# Fitting a minibinder to the helices of bacterioferritin

How does a small protein grip a helical surface where oily side chains lie among charged ones? This site on bacterioferritin, an iron-storage protein from Candidatus Deferrimicrobium sp., mixes methionines, leucines and isoleucines with glutamate, lysine and asparagine. A binder must cover the nonpolar patches without stranding polar groups away from water.

Target sequence: MKGNEKLLGTLNSLLSDELTAISQYMVHSEMCANWGYEKLHKDFEKRAVDEMKHAGKLIGRILFLEGTPIVNKLGRMSIGADASKQLAGDHALEMGAIQAYNQAIKLAGEVNDFATREMLEHILQEEDAHIDRIEALQDQIGHMTLPLFLTIQVG

Starting binder, 92 residues: GRRVFVFVAELPPMRDADGRETQPVFVLVMVIDPRRHEEPRFLAFLVKDREDADAALRELRAFRRRVEEEYGLDPEAEAAFDEAERILEALR

Modelled complex:
């Protein structure tokens, strides 16, 4: 099925954002593992895996619409030197993702591609869950301070 | 048919468990069926040293065999797997 050119461009922009998020979350995950904060390591890793699933869905849809997935273009990563800065950078990526997905959902409706719209809406719900989890961790840091928060992230 | 995609990113330097500075490489291999988009199949590797590269190569080759047995590999998919193996070999 031949897709709308503007929609295909938007799907490739989302794909670039997803690949950037995967890369950033994996770096943060491995930094936490090196520090011995295994709970944070697994939290970041799970989020990266979710974004890998999103990238796969985007690629599959682009191919179905007879587009060409662009898989070698990344945006800028923001790597935090400590867990608090890592969560802040990841929060910013997730906020940007929500804005971009909302715009893409609107465009998919405007071009009468409701199958794409439905897929994007499901992804957006998962991005909402990511934000909710990140904000919960940020709240814990605010409540107990970073050093105390890190003591419960070991093992 | 099924498509195979390879994504590679050199990541910012970080310290390993021994305190040595390394430049990790992230490698993602995806197998996608454009007609069935429920669950993409993928492998992801964060390669920091030769031991990681050796393990990633073993896993990638096993994954490649399973994909070939289940779906077959067209020339484009074979080239993509060859590229992924070449990248991991260079990291050894």
């Amino acid at each position: 099925m031949k897709g709308n050119e503007k929609l295909l461009g938007t799907l490739n922009s989302l794909l670039s954002d997803e690949l950037t998020a995967i890369s950033q979350y994996m770096v943060h995950s491995e930094m936490c593992a090196n520090w011995g904060y295994e709970k944070l390591h697994k939290d970041f890793e799970k989020r990266a895996v979710d974004e890998m699933k999103h990238a796969g869905k985007l690629i599959g849809r682009i191919l179905f619409l007879e587009g060409t997935p662009i898989v070698n273009k990344l945006g800028r990563m923001s790597i935090g030197a400590d867990a608090s800065k890592q969560l802040a950078g990841d929060h910013a990526l997730e906020m940007g993702a929500i804005q971009a997905y909302n715009q893409a959902i609107k465009l998919a409706g405007e071009v009468n591609d409701f199958a794409t719209r439905e897929m994007l809406e499901h992804i957006l719900q998962e991005e909402d869950a990511h934000i909710d989890r990140i904000e919960a961790l940020q709240d814990q840091i605010g409540h107990m301070t970073l050093p105390l928060f890190l003591t419960i992230q070991v093992g | 048919g099924r498509r195979v995609f390879v994504f590679v990113a050199e990541l910012p330097p970080m310290r390993d468990a021994d305190g040595r500075e390394t430049q990790p490489v992230f490698v993602l291999v995806m197998v996608i069926d454009p007609r069935r988009h429920e669950e993409p199949r993928f492998l992801a590797f964060l390669v920091k040293d030769r031991e990681d590269a050796d393990a990633a190569l073993r896993e990638l080759r096993a994954f490649r065999r399973r994909v070939e047995e289940e779906y077959g590999l067209d020339p484009e998919a074979e080239a993509a797997f060859d590229e992924a193996e070449r990248i991991l070999e260079a990291l050894r």

All structures and outcomes here are predictions, with no laboratory measurement behind them.

The binder meets the target through its strands and loops. Each round mutates the incumbent, the best design so far. Residues belong to the binder unless marked as the target's.

## Round 1: P34A+P40G

What happens when two loop prolines give way to more flexible residues?

Result: The pair is predicted to be harmless but no help, so the incumbent stays. The pose shifts: P34 lies against target L63, whereas A34 meets target E30, M31 and N34. G40 loses the proline's contact with target G56, and F26 leaves target M52 as F5 reaches it. Gains and losses may roughly cancel.

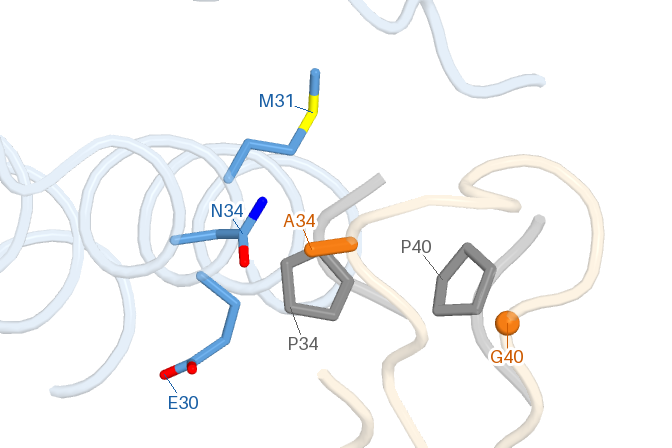
P34A+P40G near target E30, M31 and N34, with the old binder laid onto the new pose, old side chains gray, new ones orange and target residues blue. Dashes in these pictures mark polar contacts in a single prediction; a bond that most other predictions lack is treated as absent in the text.

## Round 2: L28E+I32A+H37A

How does the binder respond to a new charge and two shorter side chains?

Result: These mutations are predicted to impair binding. In the incumbent, L28 and I32 on strand 4 cover target M52, G56 and I59, while loop residue H37 grazes target F64. The variant has no reliable pose. Placing glutamate against methionine and shrinking a hydrophobic contact could both contribute.

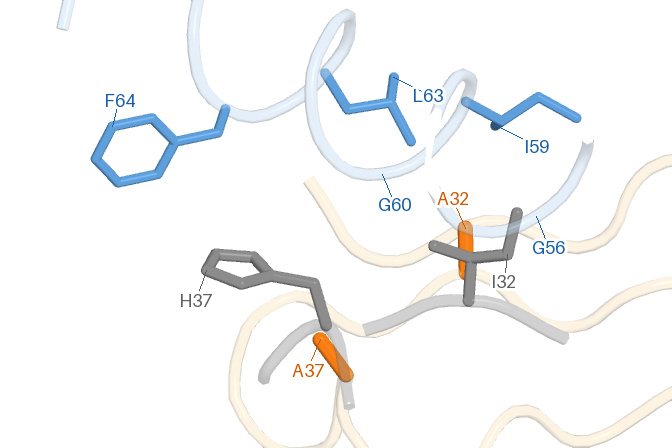
I32A+H37A laid onto the earlier pose, near target G56, I59, L63 and F64.

## Round 3: F26Y+M30R

What does a more polar strand 4 do?

Result: The change is predicted to be harmful, and the binder's placement becomes uncertain. F26 ordinarily sits among target I22, M26 and M52, and M30 skims target M52, A55, G56 and I59. Neither patch offers a polar side chain to partner a hydroxyl or a charge, so either mutation could be responsible.

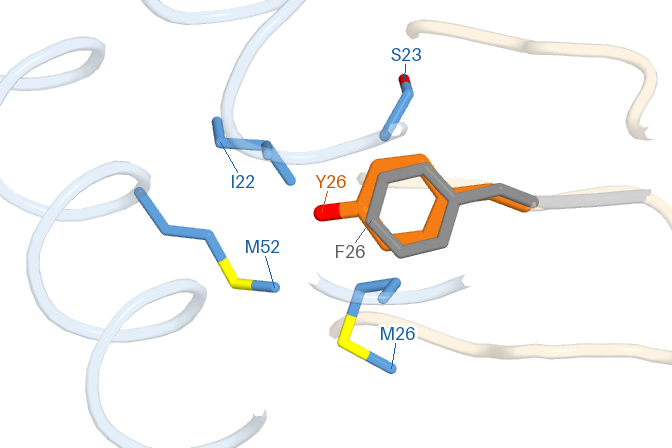
F26Y laid onto the earlier pose, beside target I22, M26 and M52.

## Round 4: F7L+L11M+F26M

Does it matter which hydrophobic residues fill these positions?

Result: Binding is predicted to be impaired, with no dependable pose. Beforehand, F7 on strand 1 covers target L19 and L74, loop residue L11 meets target V27 and M77, and F26 occupies the patch around target I22. All three remain nonpolar, which suggests that shape matters at one or more of them.

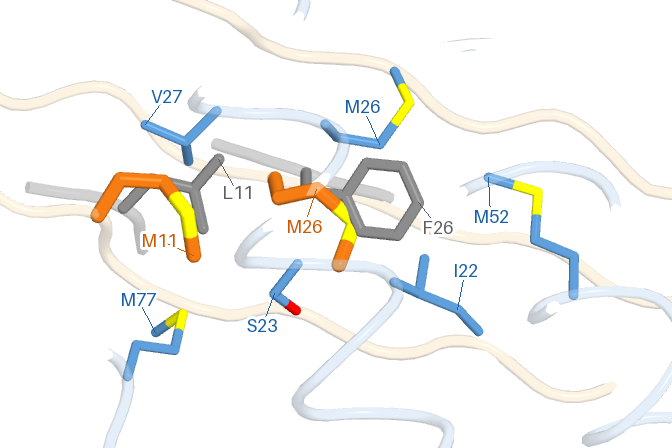
L11M+F26M with target I22, M26, V27, M52 and M77.

## Round 5: M30F+R35N

What follows from adding a ring to strand 4 and removing a loop charge?

Result: The pair is predicted to improve binding greatly, and both mutations enter the incumbent. Where M30 only brushes the helix, F30 rests firmly on target A55, G56 and I59. Alanine and glycine leave a shallow surface that plausibly suits a flat ring. F5 also gains target V71, and I32 gains target L63. Position 35 has no lasting contact in either form, making F30 the likelier cause, though it is not tested alone.

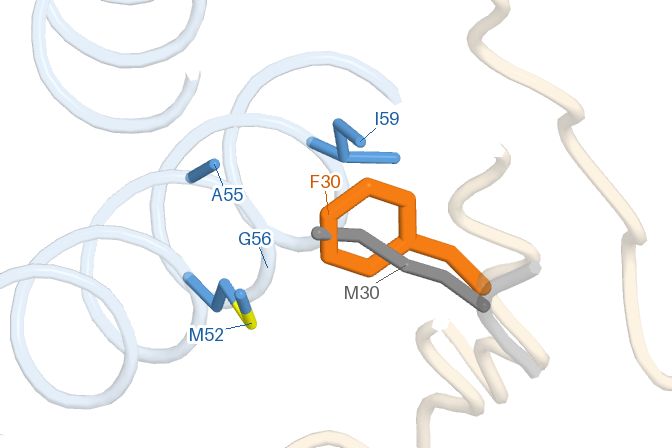
M30F against target M52, A55, G56 and I59.

## Round 6: L28F

How does another ring on the same strand fare?

Result: It is predicted to be very harmful. L28 lies on target M52, between binder F26 and F30, but with F28 no convincing pose emerges. A third ring in that row may be too bulky for the strand to lie against the helices.

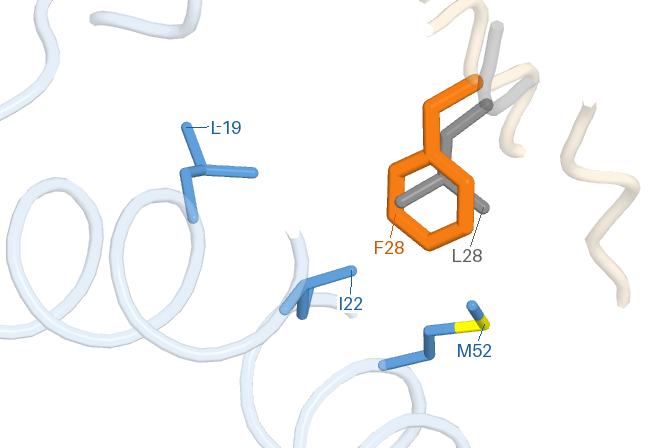
L28F near target L19, I22 and M52.

## Round 7: T22H+L28F+H37L

Does L28F behave differently alongside mutations in strand 3 and a loop?

Result: This set, too, is predicted to impair binding severely. The binder adopts another pose, with F28 on target I22, M26 and M52, the patch F26 holds in the incumbent. L37 newly reaches target G56 and K57, while position 22 remains unengaged. New local contacts need not make a better interface overall.

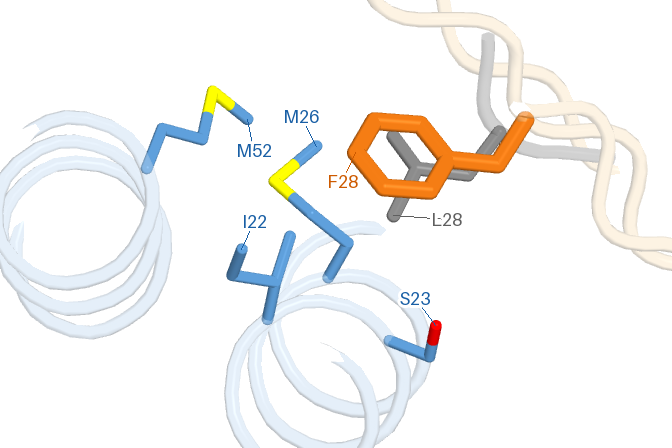
L28F beside target I22, M26 and M52, with the old binder laid onto the new pose.

## Round 8: M14V

What is the effect of a shorter, branched residue on strand 2?

Result: Valine is predicted to be helpful and is carried forward. M14 lies on target V27 and E30, whereas V14 meets target M31. Nearby, L11 gains target S23 and P12 gains target I79. Valine is compact and favors strands, so it may let the adjoining loop settle closer.

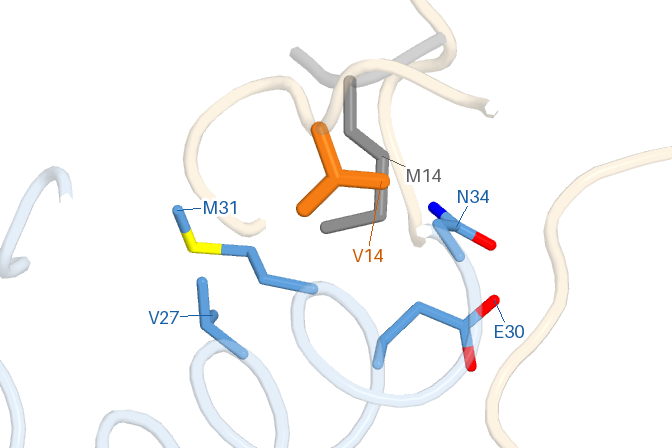
M14V with target V27, E30, M31 and N34.

## Round 9: F5D+F42L

What if two phenylalanines become aspartate and leucine?

Result: The exchange is predicted to be very harmful. F5 normally nestles among target I59, L63, P69 and V71, a poor home for a carboxylate. In the variant's altered pose, D5 ends up near the like charge of target E30, and position 42 moves from target M52 and K53 to target L74. F5D is the more obvious suspect, but F42L may contribute.

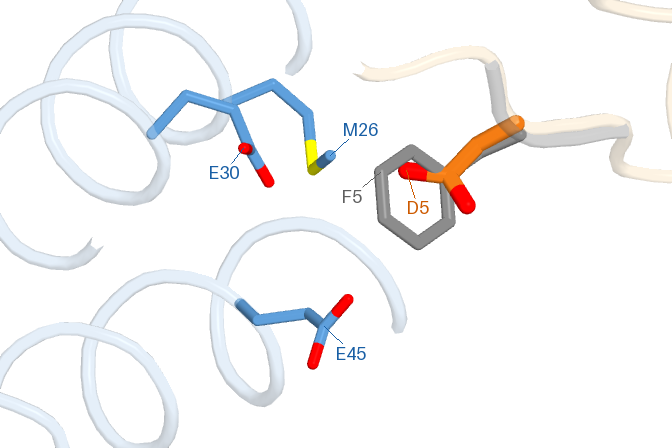
F5D near target M26, E30 and E45, with the old binder laid onto the new pose.

## Round 10: L28F+A44G

How does enlarging a strand 4 residue combine with trimming one on strand 5?

Result: Together they are predicted to impair binding greatly. L28 and A44 both touch target M52, so glycine might seem to make room for the ring. Instead the binder relocates, putting F28 on target L19 and the G44 backbone in a hydrogen bond with target N72.

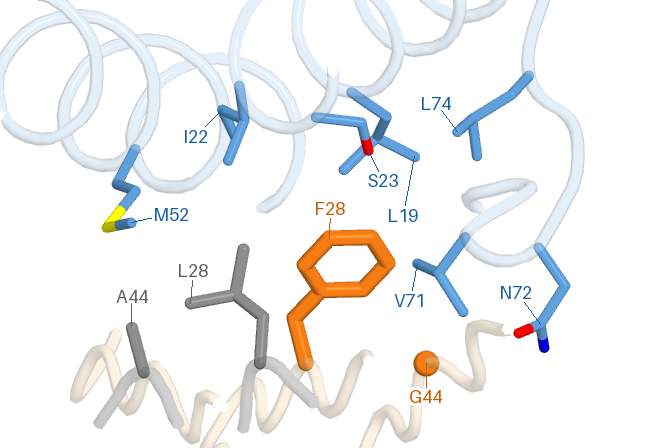
L28F+A44G with target L19, M52, N72 and L74.

## Round 11: A17G+L46E

What comes of a loop glycine and a glutamate on strand 5?

Result: Severe harm to binding is predicted. L46 lies against target M26 and E30, where a glutamate would probably be repelled. The pose changes, leaving E46 just within reach of target N34, and G17 lacks the alanine's faint contact with that residue. Added loop flexibility could also play a part.

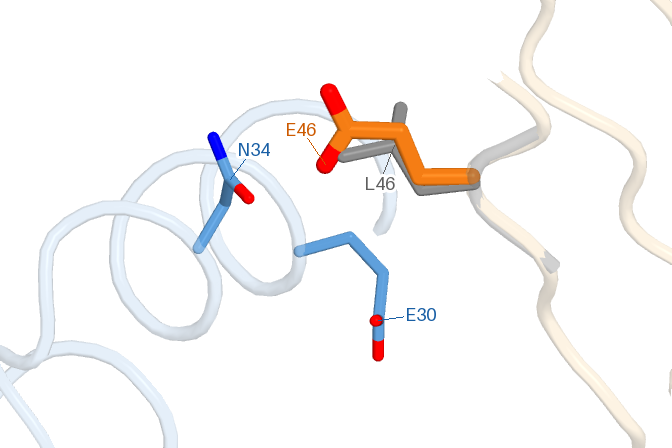
L46E near target E30 and N34, with the old binder laid onto the new pose.

## Round 12: L28F

With V14 now in the incumbent, how does L28F do alone?

Result: Again it is predicted to be very harmful. The binder takes a different pose, and position 28 trades target M52 for target L19 and I22. These partners are also hydrophobic, pointing to a problem of fit more than polarity.

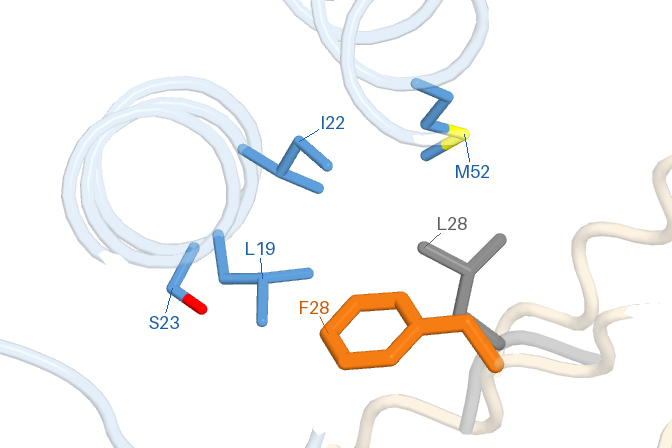
L28F among target L19, I22, S23 and M52.

## Round 13: L28F+P34D+H37L

Do two loop mutations alter the response to L28F?

Result: The trio is predicted to impair binding sharply. In a rearranged complex, F28 only grazes target M52 and nearby residues, and D34 lacks the proline's contact with target L63. L37 finds target V27, M31 and I79, apparently without compensating.

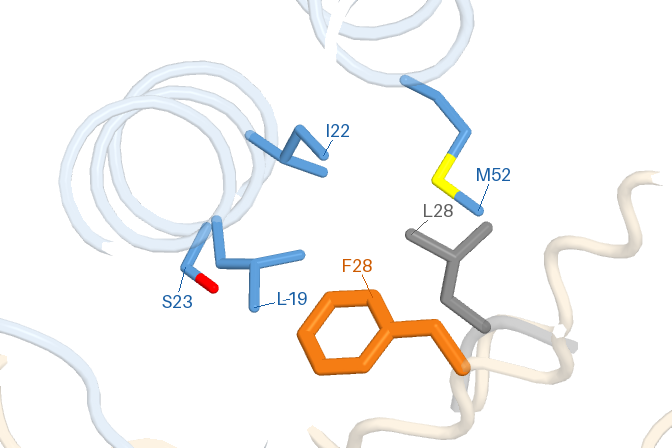
L28F with target L19, I22, S23 and M52.

## Round 14: P34D

What does P34D do by itself?

Result: It is predicted to be harmful, though less so than the preceding trio. D34 still touches target L63, but P40 loses contact with target K53. Aspartate is a poor partner for leucine and may reshape the loop. Since alanine is tolerated here in round 1, albeit in another background, the charge may matter more than the missing proline.

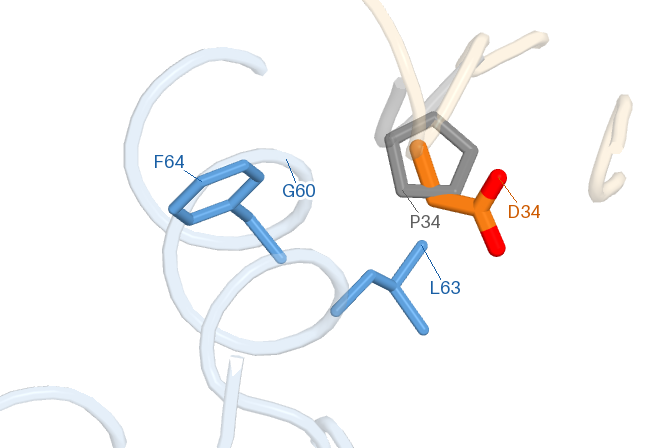
P34D beside target G60, L63 and F64.

## Round 15: T22H+A44G+E68R

What happens when two strand mutations accompany a charge reversal in helix 1?

Result: The combination is predicted to improve binding, and all three join the incumbent. G44 gives up the alanine's contact with target M52, while neighboring F42 gains target V49, perhaps because strand 5 can sit differently. Positions 22 and 68 make no consistent contact before or after. The contacts do not clearly explain the gain, and no single mutation can be credited.

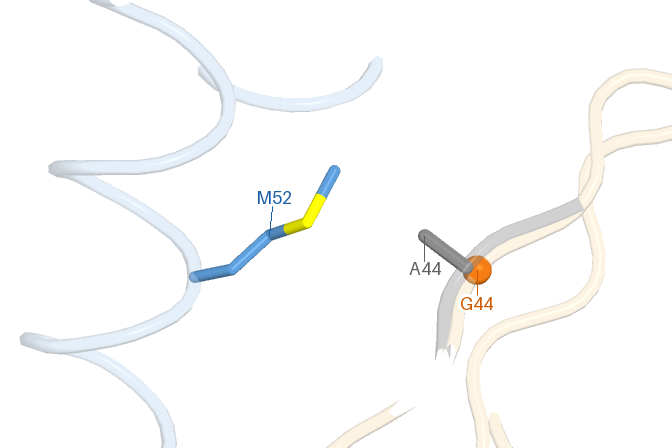
A44G next to target M52.

## Round 16: D16Q+I32W

How does the binder take a neutral amide on strand 2 and tryptophan on strand 4?

Result: This pair is predicted to be very harmful, leaving no trustworthy pose. I32 fits against target G56, I59 and L63, where the much larger indole may not find room. D16 only brushes target N34, although an effect of its replacement cannot be excluded.

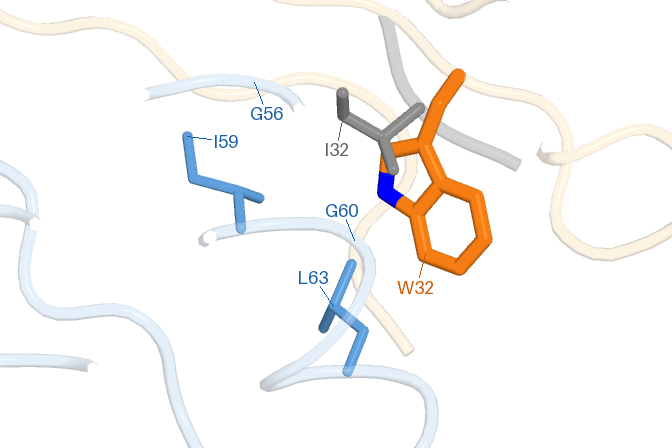
I32W laid onto the earlier pose, near target G56, I59, G60 and L63.

## Round 17: P12A

What does replacing this one loop proline do?

Result: Alanine is predicted to impair binding greatly. P12 rests on target M77 and I79, whereas A12 holds no stable contact and the binder sits differently. Proline probably supplies both a nonpolar surface and a backbone restraint that positions the loop.

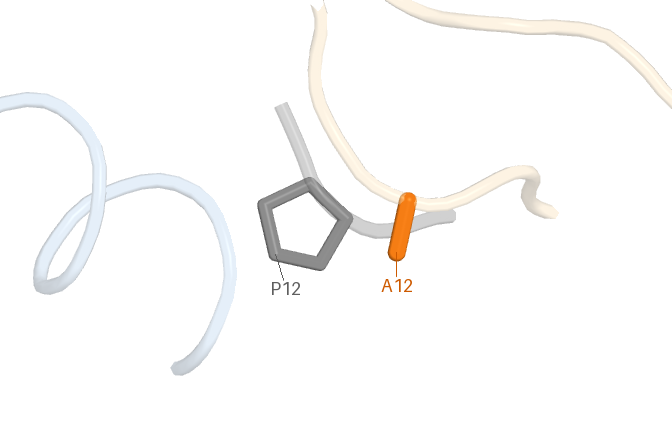
P12A with the old binder laid onto the new pose and no target residue near enough to draw.

## Round 18: V14F+F30M

What if position 14 gains a ring while position 30 returns to methionine?

Result: The swap is predicted to be very harmful. F14 loses the valine's contact with target M31, and M30 meets target I22 instead of target A55, G56 and I59. The backbone hydrogen bond from R15 to target N34 disappears, as do the contacts of I32 with target L63 and P40 with target K53. This fits rounds 5 and 8, without showing which mutation costs more.

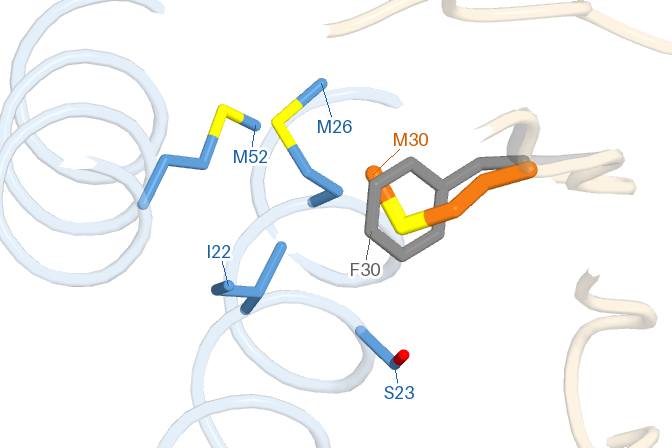
F30M near target I22, M26 and M52, with the old binder laid onto the new pose.

## The final design

The best design is the incumbent from round 15, carrying M14V+T22H+M30F+R35N+A44G+E68R. Together these mutations are predicted to improve binding greatly over the start, and the interface is modelled with confidence.

Final sequence: GRRVFVFVAELPPVRDADGREHQPVFVLVFVIDPNRHEEPRFLGFLVKDREDADAALRELRAFRRRVREEYGLDPEAEAAFDEAERILEALR

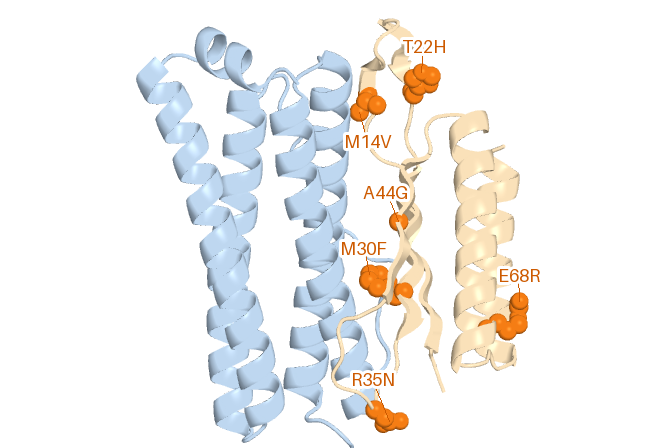
The final complex, with the target pale blue, the binder pale orange and side chains that differ from the start as orange spheres.

## What this target wants from a binder

The predictions favor a hydrophobic sheet with each side chain sized to its patch. Phenylalanine suits position 5 against target I59, L63, P69 and V71, position 7 against target L19 and L74, and position 26 against target I22, M26 and M52. It also suits position 30 over target A55, G56 and I59, and position 42 by target V49, M52 and K53. Support for these rings comes from combined mutations. Among them, aliphatic L28 on target M52 and I32 on target G56, I59 and L63 are preferred.

Beyond this core, the models favor compact V14 on target M31, rigid P12 on target M77 and I79, and L46 on target M26 and E30. Polar contacts complete the interface: the R15 backbone bonds to target N34, and K48 forms a salt bridge with target E30.

The clearest things to avoid, each predicted to be harmful alone, are L28F, P12A and P34D. Combined mutations also argue against large rings at 14 and 32, and against aspartate at 5, glutamate at 28 or 46, and arginine at 30. Overall, the predictions favor a ring where the target's small residues leave room, leaner side chains on either side of it, and charges kept off the nonpolar face.